The target is a DUF3791 domain-containing protein from Bacteroidales.

Target sequence: MDKKETFDRIEYVVACVGAFAQRYKLSNQQAYAYLRRFSGIDFLLDCYVAEHTLSIDDAVSDLQVLCRRKGGKIS

Starting binder: NEEEEKLEKIAEGVKEDDEDALSELVFPLIKEVYENSEGNQRAVLRAIRKILEVVGEAADDEETLEKLLRILINAYFLASANEEDLEIFEEED

All structures here are computed, and every verdict on binding reflects how a prediction model rates the interface, not a measurement.

What happens when the binder takes I48F, R49V and N74M together? Its Ile48 and Arg49 rest on the target's Phe7, while Asn74 hydrogen-bonds to the target's Tyr32 and Arg36. The calculation strongly disfavors this round, so the starting design remains the baseline. Phe48 and Val49 keep the Phe7 contact, and Phe48 adds Ile10, but Met74 only grazes Asn74's partners. The lost hydrogen bonds are a plausible cause, though three simultaneous swaps leave the blame uncertain.

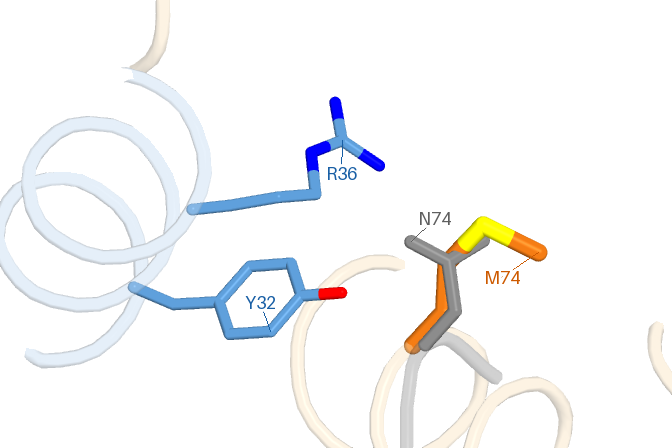
N74M beside the target's Tyr32 and Arg36, with the old side chain gray, the new one orange and target residues blue. These views use one predicted model apiece and draw its polar contacts as dashes; the text counts only contacts that most of the models share.

How do L25A and I73L fare? The binder's Leu25 has no lasting target contact, whereas Ile73, on helix 4, nestles against the target's Ile10, Val13, Tyr32 and Leu45. The score is essentially unchanged, and the baseline stays. Leu73 loses Leu45 but holds the rest, suggesting that a similarly sized hydrophobic residue can serve here.

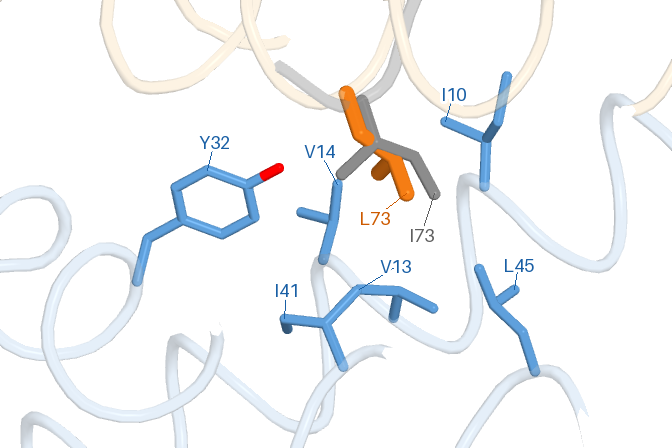
I73L among the target's Ile10, Val13, Tyr32 and Leu45.

What about L72Y, D85E and D93A? The binder's Leu72 lies against the target's Ile10, while Asp85 and Asp93 just brush the target's Gln29 and Arg37, respectively. This variant is inferior by the score and is dropped. Tyr72 still meets Ile10, Glu85 has no steady partner, and Ala93 reaches the target's Tyr34, Lys73 and Ile74. The binder's Phe89 trades the target's Ala33 for Leu26, but these shifts do not clearly explain the decline.

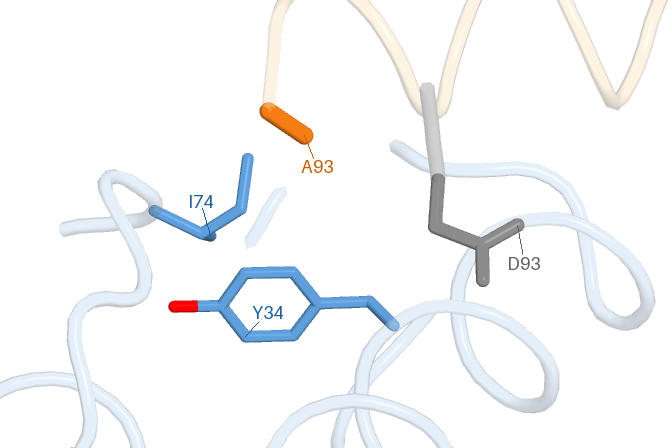
D93A near the target's Tyr34 and Ile74, with the old binder laid onto the new pose.

How does the interface respond to F77L and F89Y? The binder's Phe77 spans the target's Val14, Val17, Asn28 and Tyr32, and Phe89 touches the target's Ala33. The pair is heavily disfavored and discarded. The model cannot place this binder with confidence, so its contacts are unknown. Leucine may cover too little of the patch under Phe77, although Tyr89 could also contribute.

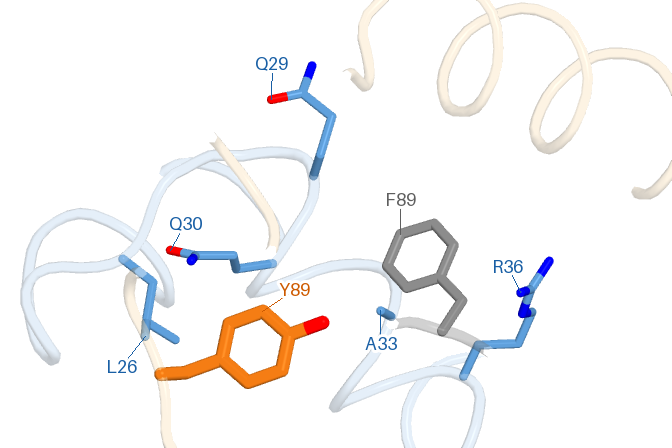
F89Y near the target's Leu26, Gln30 and Ala33, with the variant laid onto the earlier design's pose.

Where do V33T and L52I lead? The binder's Val33 makes no regular target contact, and Leu52, on helix 3, sits against the target's Thr6 and Phe7. The result is superior by the score, and both swaps enter the baseline. Ile52 keeps those partners and adds the target's Lys3, which also forms a salt bridge with the binder's Glu53. Isoleucine's branching may fit better here, though Thr33, still without a partner, could act through the fold.

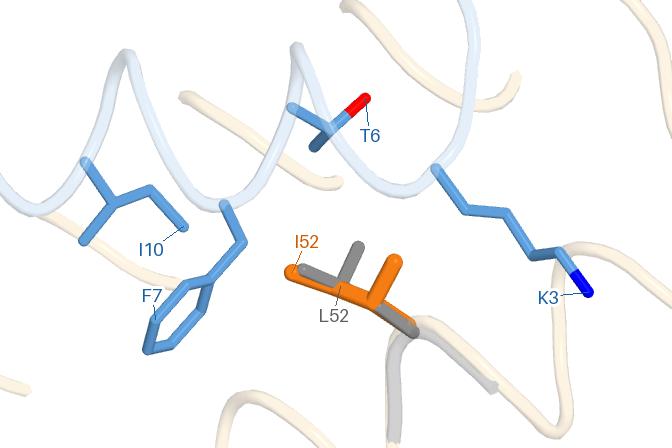
L52I beside the target's Lys3, Thr6 and Phe7.

What follows from Q41R, I73Y and F77Y? The binder's Gln41 skims the target's Asn28, while Ile73 and Phe77 cover the patch that includes the target's Ile10, Val14 and Tyr32. The calculation disfavors this round by a wide margin, and the baseline holds. Arg41 makes only glancing contact. Tyr73 gains the target's Ile41 but loses Ile10 and Leu45, and Tyr77 loses Val14. Added bulk and hydroxyl groups probably suit this greasy surface poorly.

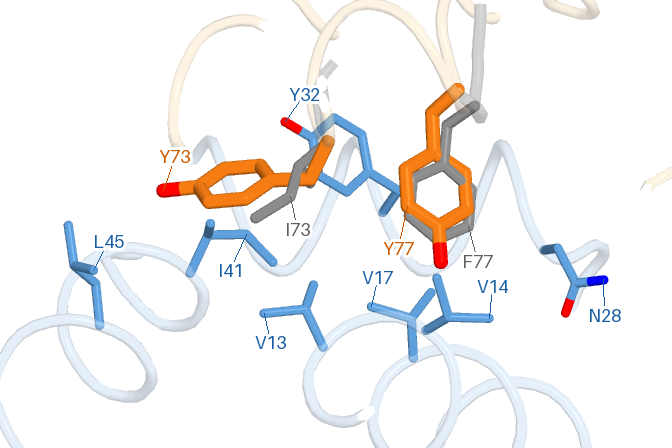
F77Y and I73Y among the target's Val13, Val14, Val17, Tyr32 and Ile41.

What do A58I and N74D do? The binder's Ala58 has no steady target partner, and Asn74 hydrogen-bonds to the target's Tyr32 and Arg36. By the score the pair is inferior, so neither is kept. Asp74 still bonds to Tyr32 and makes a salt bridge with Arg36, but the binder's Ser80 and Asp85 both lose the target's Gln29. The charge pair may cost nearby contacts, or Ile58 may disturb the binder's own packing.

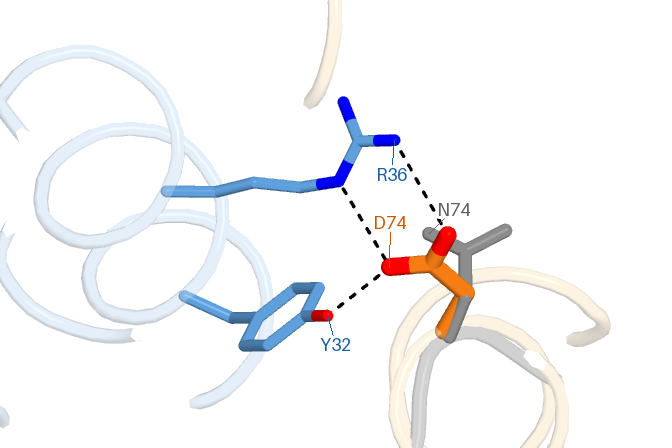
N74D facing the target's Tyr32 and Arg36.

How about E66M and I88L? The binder's Glu66 leans on the target's Met1, and Ile88 on the target's Gln30. The calculation has no real preference, leaving the baseline in place. Met66 adds the target's Leu45 and Leu88 adds Ala33, perhaps offset by lost contacts with the target's Asp2 and Lys3.

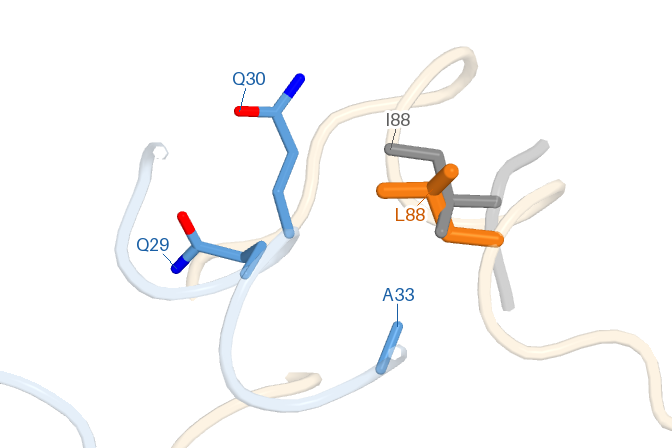
I88L near the target's Gln29, Gln30 and Ala33.

What comes of E57R, E66L and F89W? The binder's Glu57 hardly reaches the target's Lys3, Glu66 touches Met1, and Phe89 touches Ala33. The score comes out about level, and the swaps are set aside. Arg57 has no steady contact and Leu66 keeps Met1. Trp89 spreads across the target's Leu26, Ala33, Tyr34 and Ile74, with hydrogen bonds to Gln30 and Arg37. A broader footprint at this edge apparently need not improve predicted binding.

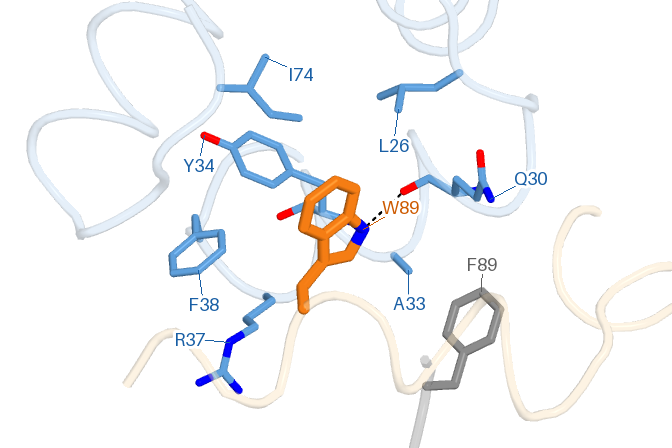
F89W among the target's Leu26, Gln30, Ala33, Tyr34, Arg37 and Ile74, with the old binder laid onto the new pose.

What if the swaps are N74Q and Y76E? The binder's Asn74 bonds to the target's Tyr32 and Arg36, and Tyr76 lies on the target's Val14. This version is far inferior by the score and goes no further. Gln74 loses the hydrogen bonds, Glu76 stays on Val14, and the binder's Ile73 slips off the target's Ile10. The longer amide probably misses asparagine's geometry, while a carboxylate is an unlikely match for valine.

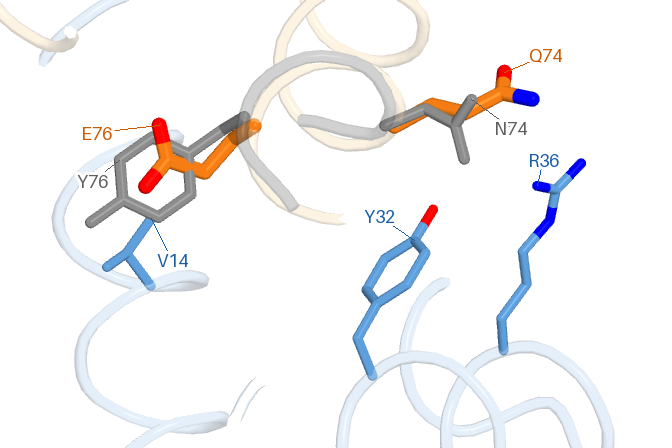
N74Q and Y76E beside the target's Val14, Tyr32 and Arg36.

How does the binder behave with I52Y, R70D and F77Q? Its Ile52 contacts the target's Lys3, Thr6 and Phe7. Its Arg70 forms salt bridges with the target's Asp42 and Asp46 and touches Leu45, and its Phe77 covers the patch around the target's Val14. The calculation sharply disfavors the trio, and the baseline stands. No reliable pose emerges. Crowding at 52, charge repulsion at 70 and a missing ring at 77 are all possible causes.

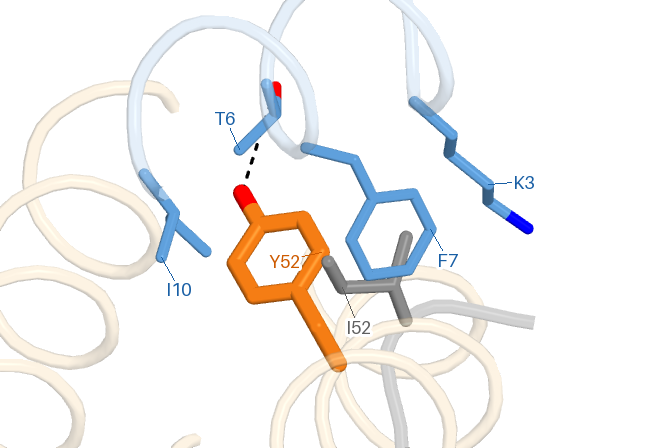
I52Y near the target's Lys3, Thr6, Phe7 and Ile10.

What is the effect of E53D, L69M and R70Y? The binder's Glu53 pairs with the target's Lys3, and Arg70 with the target's Asp42 and Asp46. Its Leu69 touches the target's Met1, Thr6, Arg9, Ile10 and Leu45. This round is favored by the calculation, and all three swaps join the baseline. The salt bridges disappear, yet Met69 keeps leucine's partners and Tyr70 rests on Leu45. The binder's Ile48 also gains Ile10, and Phe77 gains a backbone hydrogen bond to the target's Gln29. Closer packing may outweigh the charge pairs, but no single swap can be credited.

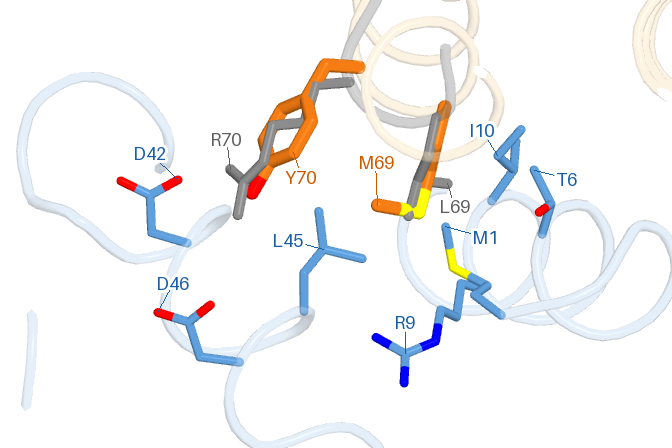
L69M and R70Y among the target's Met1, Thr6, Arg9, Ile10, Asp42, Leu45 and Asp46.

What do N74Q, F77Y and E84S bring? The binder's Asn74 bonds to the target's Tyr32 and Arg36, Phe77 reaches from the target's Val14 to Gln29, and Glu84 has no regular partner. The variant proves inferior by the score and is not retained. Gln74 again loses the hydrogen bonds, and Tyr77 again loses Val14, now along with Gln29. These recurring losses suggest that both positions are sensitive to small changes in shape.

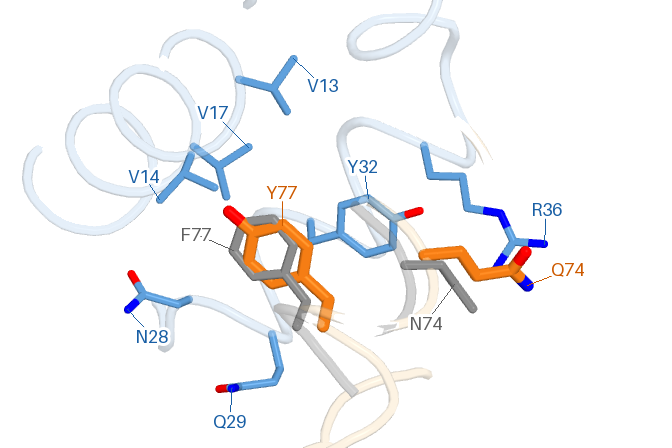
F77Y and N74Q near the target's Val14, Val17, Asn28, Gln29, Tyr32 and Arg36.

How do L65G, L86T and D93I play out? The binder's Leu65 sits against the target's Asp2 and Lys3, while the other two lack steady contacts. The calculation disfavors the change, so the baseline carries on. Gly65 barely reaches the target's Met1, which the binder's Glu66 and Met69 also lose. Glycine removes a packing side chain and tends to loosen helices, either of which could matter.

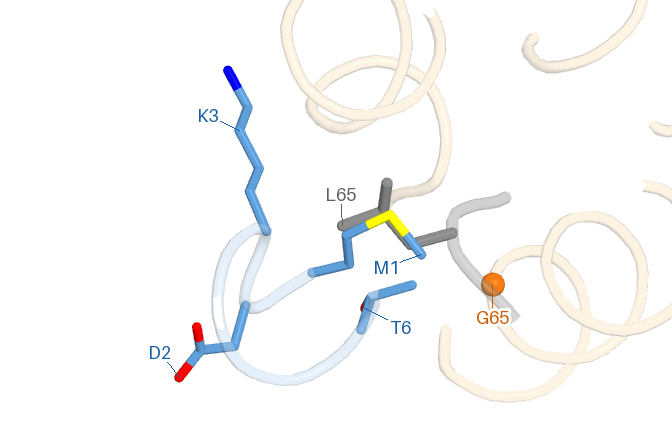
L65G beside the target's Met1, Asp2 and Lys3.

What about E92D and D93E, at the binder's tail? Neither original residue holds a steady target contact. The score hardly moves, and the baseline is unchanged. Asp92 now touches the target's Arg37 while Glu93 stays free, so exchanging acids here seems to matter little.

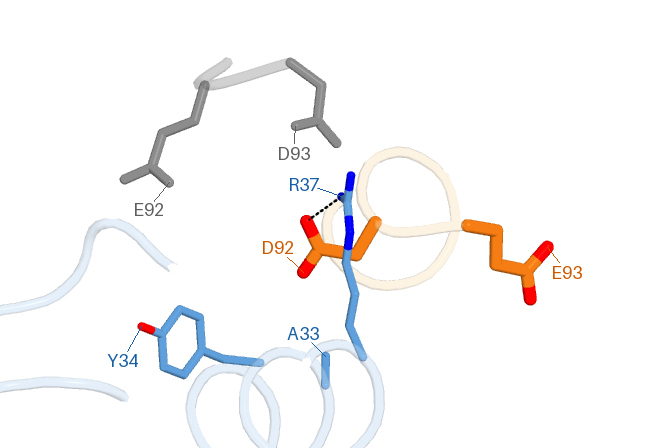
E92D and D93E near the target's Ala33, Tyr34 and Arg37, with the old binder laid onto the new pose.

What results from R49K, M69R and A81D? The binder's Arg49 lies on the target's Phe7, Met69 touches a group including the target's Arg9 and Leu45, and Ala81 brushes the target's Gln29. The combination is inferior by the score and is left behind. Lys49 keeps Phe7 and Asp81 meets Gln29, but Arg69 loses Leu45 and puts positive charge near Arg9. Repulsion there is a likely contributor.

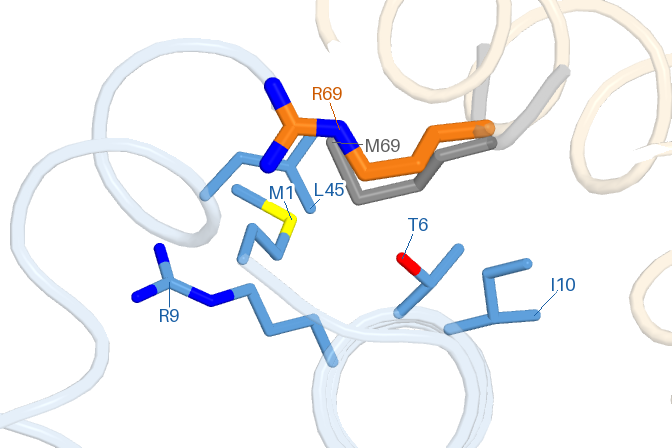
M69R among the target's Met1, Thr6, Arg9, Ile10 and Leu45.

How do I73L and N74D act as a pair? The binder's Ile73 contacts the target's Ile10, Val13, Tyr32 and Leu45, and Asn74 bonds to Tyr32 and Arg36. The calculation disfavors them, and neither is adopted. Leu73 gives up Leu45, Asp74 forms its salt bridge with Arg36, and the hydrogen bonds to the target's Gln29 vanish. Since I73L appeared in a neutral round and N74D in a disfavored one, aspartate is the likelier cause.

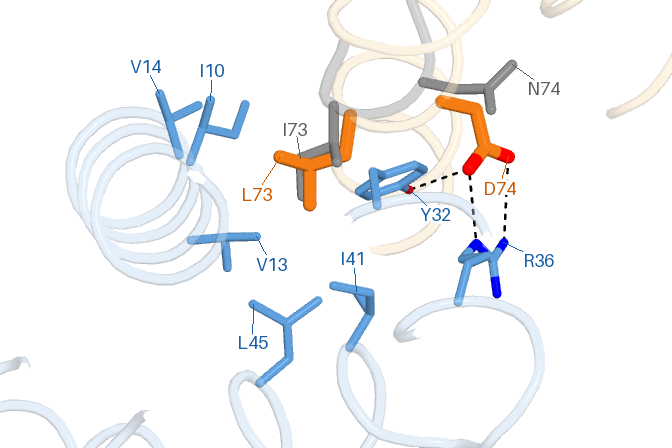
I73L and N74D near the target's Ile10, Val13, Tyr32, Arg36 and Leu45.

The best design overall carries V33T, L52I, E53D, L69M and R70Y. It is far superior to the start by the score, and its interface is predicted with confidence.

Final binder: NEEEEKLEKIAEGVKEDDEDALSELVFPLIKETYENSEGNQRAVLRAIRKIIDVVGEAADDEETLEKLMYILINAYFLASANEEDLEIFEEED

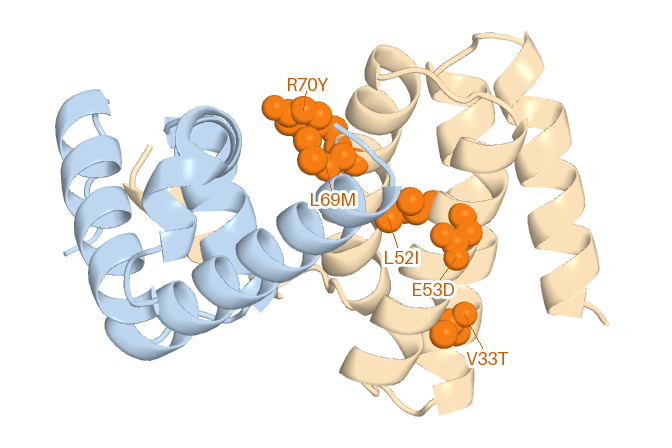
The whole final complex, with the target pale blue, the binder pale orange and side chains that differ from the start as orange spheres.

For this target, the predictions favor a mostly hydrophobic face built from binder helices 3 and 4. On helix 3, Leu45, Ile48, Arg49 and Ile52 surround the target's Phe7. On helix 4, they favor Leu65 by the target's N-terminus, uncharged Met69 and Tyr70 against the target's Leu45, and aliphatic residues at 72 and 73 over the target's Ile10. The binder's Tyr76 and Phe77 supply rings over the target's Val14, while Asn74 offers a short, neutral amide to the target's Tyr32 and Arg36, and Ser80 a hydroxyl to the target's Gln29.

Every variant replacing Asn74 or Phe77 is disfavored, though always alongside other swaps. The predictions also caution against glycine at 65, arginine at 69, tyrosine at 72 or 73, and acids at 70 or 76. Extra salt bridges and broader contacts from the binder's tail bring no consistent predicted gain.